# Substitutions in a nanobody against a bacterial four-helix bundle protein

The target was a bacterial four-helix bundle protein.

Target sequence: MSERINSYRDLKVYKKSFDFQQEIYIITKEFPLEERYSLTDQIRRSSRSIGSNIAEAWQKRLYIAHFISKLTDSDGELAETQHWIDTAYACKYISDEKKSKLFIDSEEIGRMLGGMINKPEKFCKENN

Starting nanobody, numbered sequentially along the chain: EVQLVESGGGLVQAGGSLRLSCVASGIIVSKVSMAWYRQPPGNERDWVATIKNRITAYADSVKGRFTVSRDNAKNTLYLQMNSLEPEDTATYYCWDNDNEIWGQGTLVTVSS

All structures and binding effects described here were inferred by computation, and none was measured.

## 1. Asn97Glu

The first variant carried Asn97Glu in the nanobody's CDR3. Asn97 had rested against target Ala65 and His66, hydrogen bonding to both. The variant was less likely to bind than the starting design, by the model.

It could not be placed reliably on the target. Glutamate is longer than asparagine and lacks its side-chain hydrogen bond donor, so it may have fitted poorly so near the helix backbone. The starting design remained the current lead.

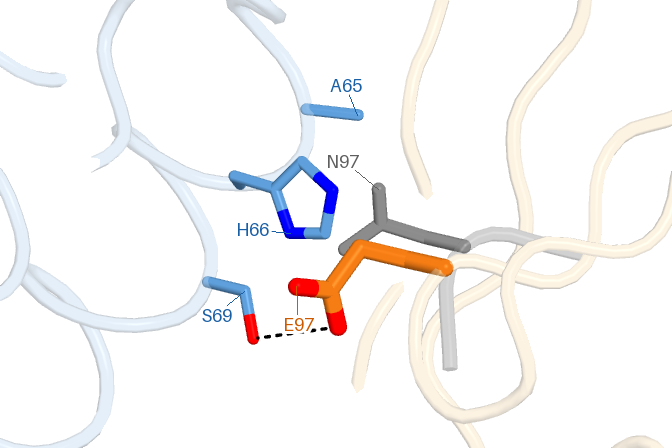
Asn97Glu beside target Ala65, His66 and Ser69, with the old side chain in gray, the new one in orange and target residues in blue. In every panel, a dashed line is a polar contact in that particular model; the description keeps to bonds found in a majority of the models.

## 2. Ile55Phe, Tyr58Arg and Asn97Arg

Ile55Phe and Tyr58Arg in CDR2 were combined with Asn97Arg. Ile55 had contacted target Thr72, Tyr58 had grazed target Asn118, and Asn97 had bonded to target Ala65 and His66. The combination underperformed the current lead in silico and was dropped.

No dependable binding geometry emerged. A long side chain at position 97 was again a possible cause, but the three effects could not be separated.

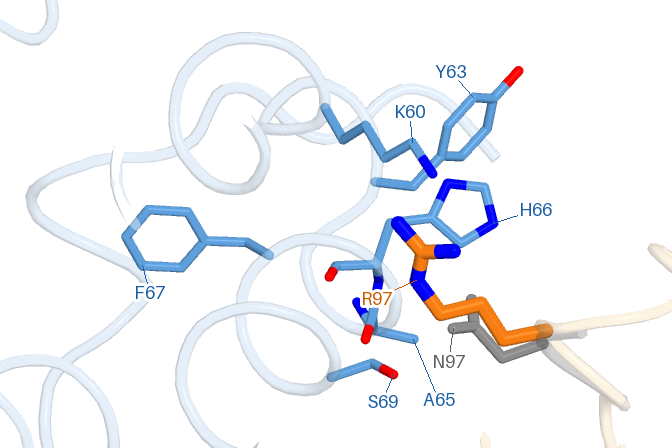
Asn97Arg, overlaid on the earlier design's pose, near target Tyr63, Ala65, His66 and Ser69.

## 3. Ser33Thr

Ser33Thr altered a CDR1 residue that had only brushed target Ala65 and Ser69. The calculation favored this variant, and it became the current lead.

Thr33 sat against target Ser69 and hydrogen bonded to it, although binder Asn97 lost its bond to the backbone of target Ala65. The added methyl group probably filled a little space that serine had left empty.

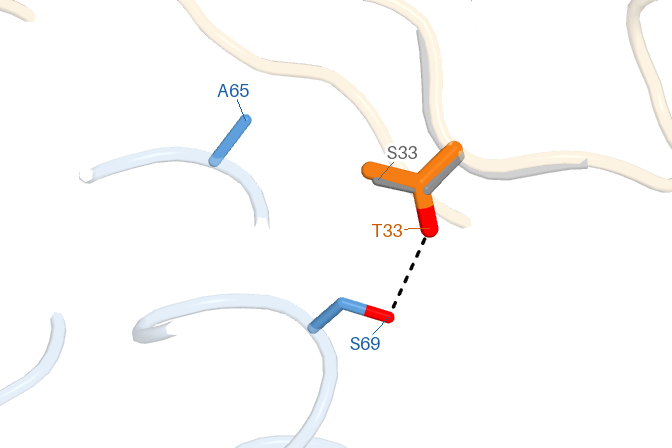
Ser33Thr beside target Ala65 and Ser69.

## 4. Ala57Val, Asn97Arg and Glu100Leu

This variant joined Ala57Val in CDR2 to Asn97Arg and Glu100Leu in CDR3. Ala57 had lightly touched target Ile68 and Ile117, while Asn97 and Glu100 had each hydrogen bonded to target His66. By the model, the variant was far less likely to bind, and the current lead was kept.

Its position on the target was uncertain. Replacing both polar partners of target His66 was a plausible cause, though crowding by Val57 could not be excluded.

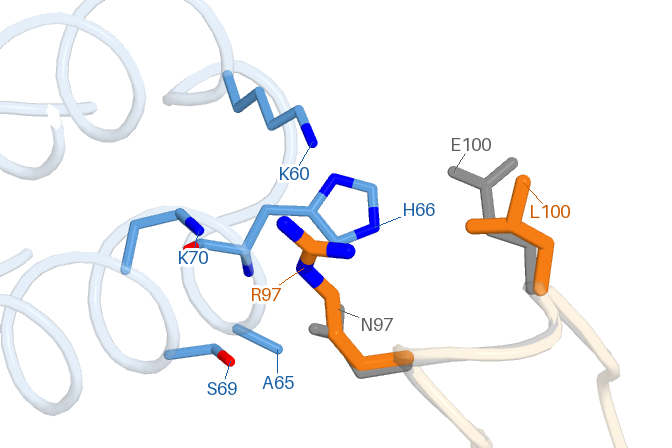
Asn97Arg and Glu100Leu, overlaid on the earlier design's pose, near target Lys60, Ala65, His66, Ser69 and Lys70.

## 5. Ile55Phe, Ala57Phe and Asn97Gln

Ile55Phe and Ala57Phe were introduced with Asn97Gln. In the current lead, Ile55 had grazed target Thr72 and Ile117, Ala57 had grazed target Ile68 and Ile117, and Asn97 had lain against target Ala65 and His66. The variant was strongly disfavored by the calculation and was discarded.

The model settled on no trustworthy arrangement. Glutamine kept the amide of asparagine on a longer arm, so length may have mattered at position 97, but the new rings could also have crowded CDR2.

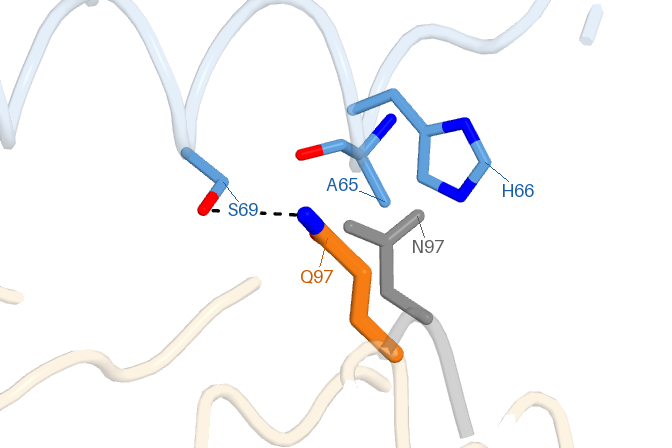
Asn97Gln beside target Ala65, His66 and Ser69.

## 6. Ala35Phe

Ala35Phe enlarged a CDR1 residue that had made marginal contact with target Ala65. It underperformed the current lead by a wide margin in silico, and Ala35 was retained.

No reliable contacts could be assigned. There was probably too little room for a ring between the body of the nanobody and the target helix.

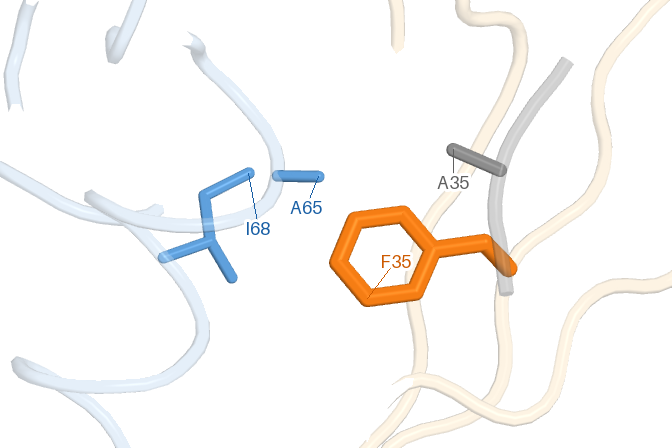
Ala35Phe beside target Ala65 and Ile68.

## 7. Ile55Tyr

Ile55Tyr was made alone, at the CDR2 position where isoleucine had just reached target Thr72 and Ile117. The variant outperformed the current lead in silico and replaced it.

Tyr55 lay against both residues and hydrogen bonded to target Asp75. Binder Lys52 also gained a bond to target Thr72, and binder Asn97 recovered its bond to the backbone of target Ala65. The ring apparently supplied reach while the hydroxyl met the carboxylate. Phenylalanine had appeared here only alongside other substitutions, so the hydroxyl's own contribution remained unknown.

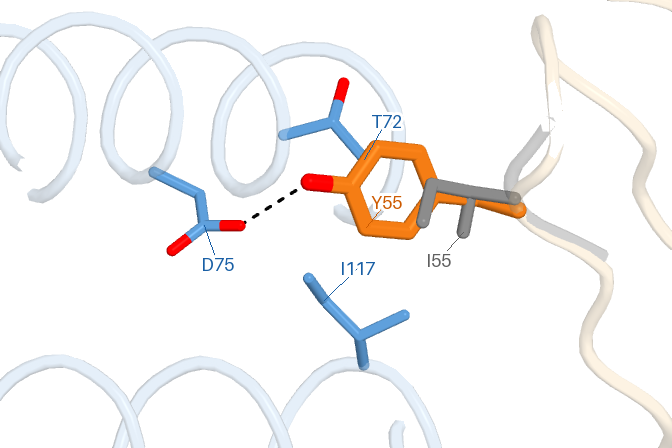
Ile55Tyr beside target Thr72, Asp75 and Ile117.

## 8. Asn97Phe

Asn97Phe exchanged the amide that had bonded to target Ala65 and His66 for an aromatic ring. The calculation strongly disfavored the substitution, and it was not kept.

The complex could not be modelled with confidence. Together with Asn97Glu, this suggested that the site excluded larger side chains, whether charged or nonpolar.

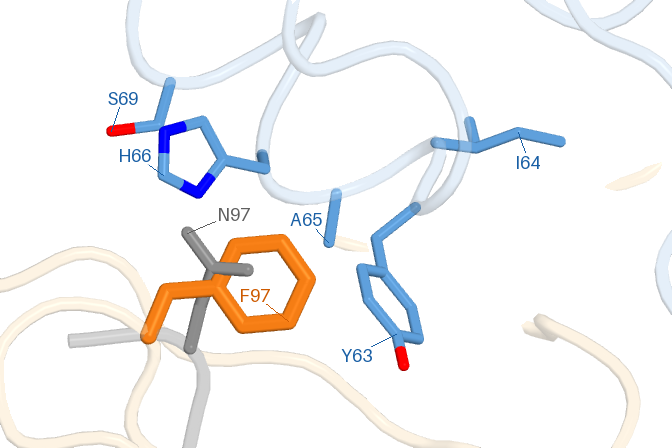
Asn97Phe among target Tyr63, Ile64, Ala65, His66 and Ser69.

## 9. Ile28Thr, Thr56Arg and Asn97Val

Each CDR received one substitution: Ile28Thr, Thr56Arg and Asn97Val. Ile28 and Thr56 had made no lasting contact with the target, whereas Asn97 had hydrogen bonded to target Ala65 and His66. The variant was more likely to bind, by the model, and all three substitutions entered the current lead.

Val97 stayed against target Ala65 and His66 and kept the bond from its own backbone to His66. Binder Tyr37 gained contact with target Tyr63 and Ala65, and binder Trp95 with target Ala65. Arg56 only skimmed target Asn118, and Thr28 remained out of contact. Compact valine may have let its neighbors settle closer, although its effect was not isolated. The side-chain bonds of asparagine were evidently dispensable.

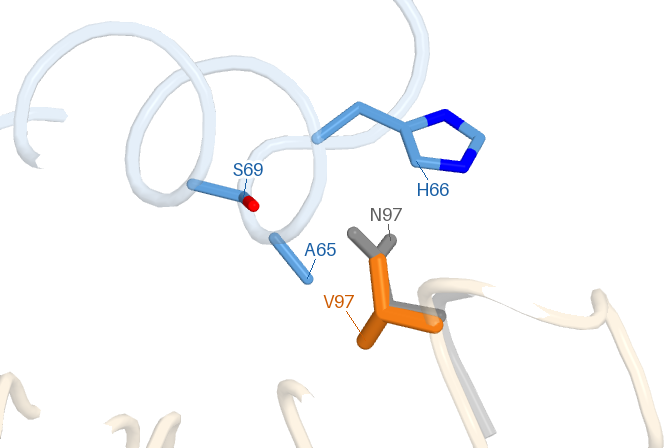
Asn97Val beside target Ala65, His66 and Ser69.

## 10. Thr50Leu, Ala57Asp and Trp95Tyr

Thr50Leu and Ala57Asp in CDR2 accompanied Trp95Tyr in CDR3. Thr50 had leaned on target Ile68, Ala57 had brushed target Ile68 and Ile117, and Trp95 had covered target Tyr63, Ala65 and His66. In silico the variant greatly underperformed, leaving the current lead unchanged.

Leu50 contacted target Ala65 and Ile68, Asp57 met target Ile68, and Tyr95 offered only a hydrogen bond to target His66. In the framework, Tyr37 lost its contact with target Tyr63 and its bond to the Ala65 backbone, and Trp47 lost target Glu121, though Asp60 gained a salt bridge to target Lys119. Reduced aromatic coverage and a charge beside nonpolar Ile68 were both plausible costs.

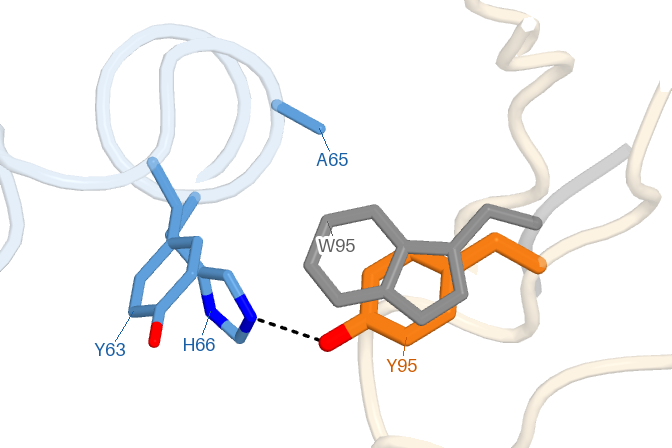
Trp95Tyr beside target Tyr63, Ala65 and His66.

## 11. Thr33Ser, Lys52Arg and Ala59Asp

The reversion Thr33Ser was combined with Lys52Arg and Ala59Asp in CDR2. Thr33 had engaged target Ser69, and Ala59 had grazed target Glu121. Lys52 had hydrogen bonded to target Ser69 and Thr72 and formed a salt bridge with target Asp73. The model judged the variant much less likely to bind, and it was set aside.

Arg52 kept only the salt bridge, Ser33 kept only its hydrogen bond, and Asp59 had no persistent partner. Binder Trp47 and Asp60 lost their respective contact and backbone bond with target Glu121. Repulsion between Asp59 and that glutamate may have contributed, as may the looser fit around target Ser69 and Thr72.

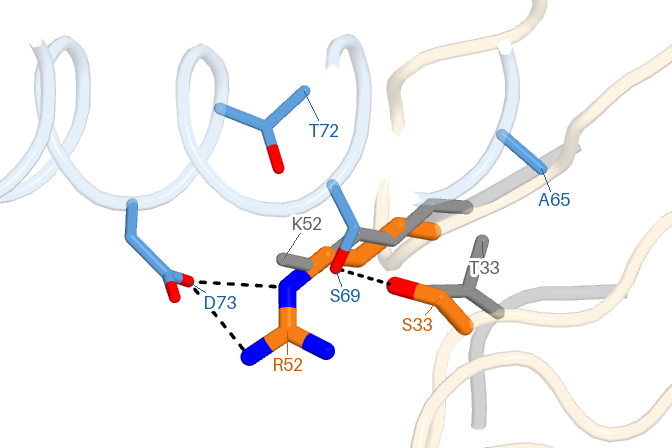
Lys52Arg and Thr33Ser near target Ala65, Ser69, Thr72 and Asp73.

## 12. Asn53Gly

Asn53Gly removed a CDR2 side chain that had no consistent partner on the target. The calculation neither favored nor disfavored it, so the current lead stood.

Gly53 likewise made no stable contact, which probably explained the indifference.

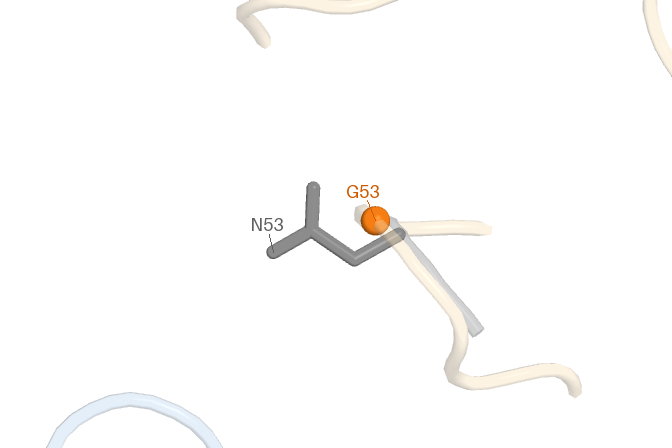
Asn53Gly, with no target residue near enough to be drawn.

## 13. Ala59Arg

Ala59Arg placed a positive charge where alanine had lightly touched target Glu121. The variant performed about as well as the current lead in silico and was not adopted.

Arg59 formed no salt bridge with Glu121 and instead lay near the like charge of target Lys125. A nearby acid had thus not guaranteed pairing, and any repulsion appeared to cost little.

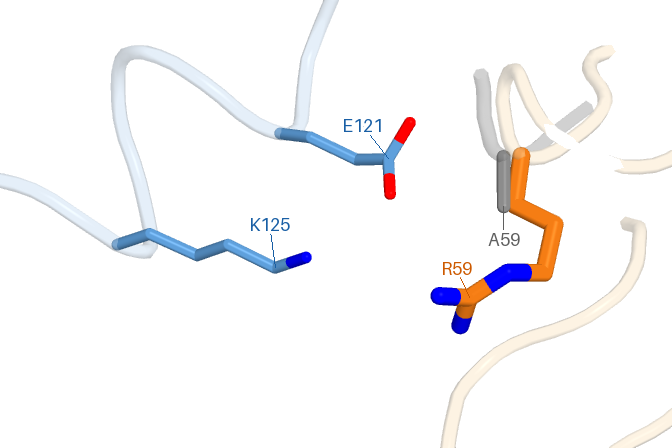
Ala59Arg near target Glu121 and Lys125.

## 14. Lys52Asn

Lys52Asn shortened and neutralized the residue that had linked target Ser69, Thr72 and Asp73. By the model, the variant was about as likely to bind as the current lead, which kept Lys52.

Asn52 gave up the salt bridge and the Ser69 bonds but touched and hydrogen bonded to target Thr72. Meanwhile, binder Asp98 gained a bond to target Ser69. This rearrangement may have offset the losses, suggesting that the salt bridge was not essential.

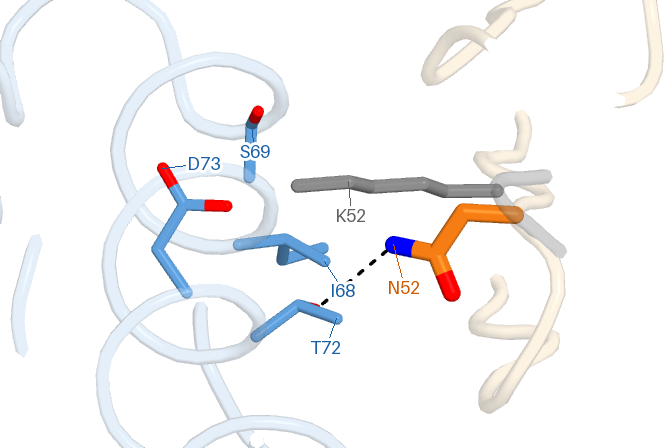
Lys52Asn beside target Ile68, Ser69, Thr72 and Asp73.

## 15. Tyr55Arg, Arg56Tyr and Val97Gly

Tyr55Arg and Arg56Tyr swapped neighboring side chains, and Val97Gly removed another. Tyr55 had spanned target Thr72, Asp75 and Ile117, Arg56 had skimmed target Asn118, and Val97 had fitted against target Ala65 and His66. The variant was heavily disfavored by the calculation and went no further.

No credible placement was found. Losing the ring at position 55 and the side chain at 97 probably disturbed separate parts of the interface, though their shares of the effect were unknown.

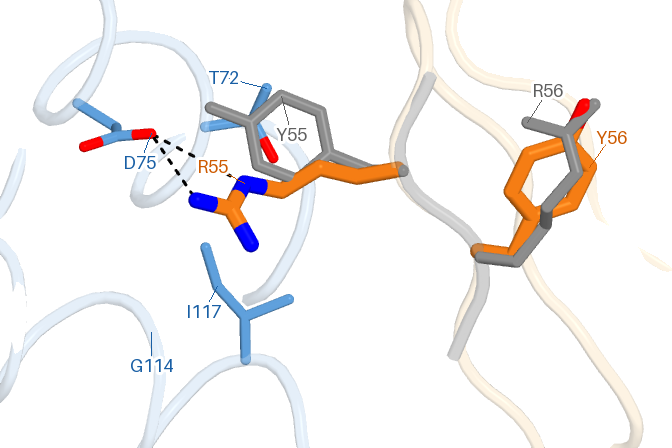
Tyr55Arg and Arg56Tyr near target Thr72, Asp75, Gly114 and Ile117.

## 16. Thr28Ile, Thr33Pro and Asn53Gly

The reversion Thr28Ile was made with Thr33Pro and Asn53Gly. Of the old residues, only Thr33 had steadily engaged the target, touching and hydrogen bonding to its Ser69. The variant outperformed the current lead in silico and took its place.

Pro33 rested against target Ser69 without a hydrogen bond, while Ile28 and Gly53 made no lasting contact. As with Ser33Thr, close fit seemed to matter more than the hydroxyl, and proline may also have stiffened the loop. Asn53Gly alone had been neutral, but the contacts did not reveal which substitution produced the gain.

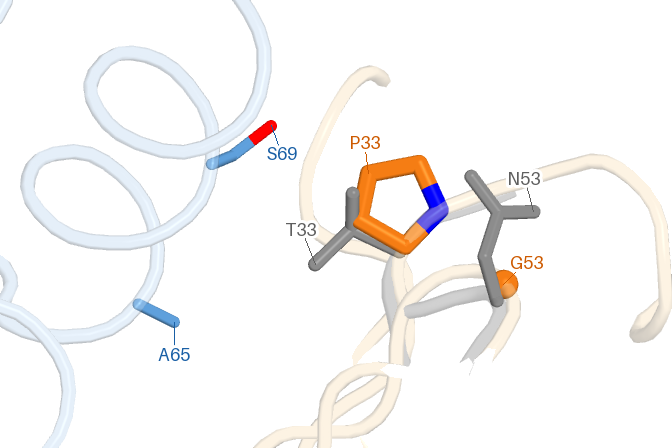
Thr33Pro and Asn53Gly, shown with target Ala65 and Ser69.

## The resulting design

Variant 16 was the best overall and was far more likely to bind than the starting nanobody, by the model. It carried Ser33Pro, Asn53Gly, Ile55Tyr, Thr56Arg and Asn97Val, and its interface was predicted with confidence.

Final sequence: EVQLVESGGGLVQAGGSLRLSCVASGIIVSKVPMAWYRQPPGNERDWVATIKGRYRAYADSVKGRFTVSRDNAKNTLYLQMNSLEPEDTATYYCWDVDNEIWGQGTLVTVSS

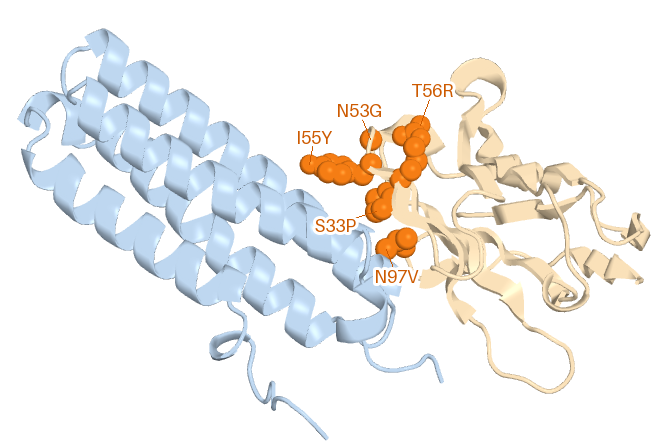
The whole final complex, with the target in pale blue, the binder in pale orange and side chains that differ from the start as orange spheres.

## What the target wanted from a binder

The predictions favored aromatic and compact side chains around target residues 63 to 69. Binder Tyr37 and Trp95 together met target Tyr63, Ala65 and His66, while binder Trp47 covered target Ile64, Ile68, Pro120 and Glu121, assisted at Ile68 by binder Thr50. In the binder, valine or asparagine suited position 97, proline or threonine suited position 33, and alanine suited position 35.

Farther along the helix, the calculations favored tyrosine at binder position 55, bridging target Thr72, Asp75 and Ile117. Position 52 accepted lysine or asparagine, both able to hydrogen bond to target Thr72. Framework Asp60 and Lys63 added bonds to target Glu121 and Asn118, respectively.

The clearest substitutions to avoid, by the model, were phenylalanine at binder position 35 and larger side chains at 97. With less certainty, because they were tested only in combinations, the predictions also argued against replacing Trp95 or Tyr55, reducing position 97 to glycine, or placing acids at positions 57 and 59.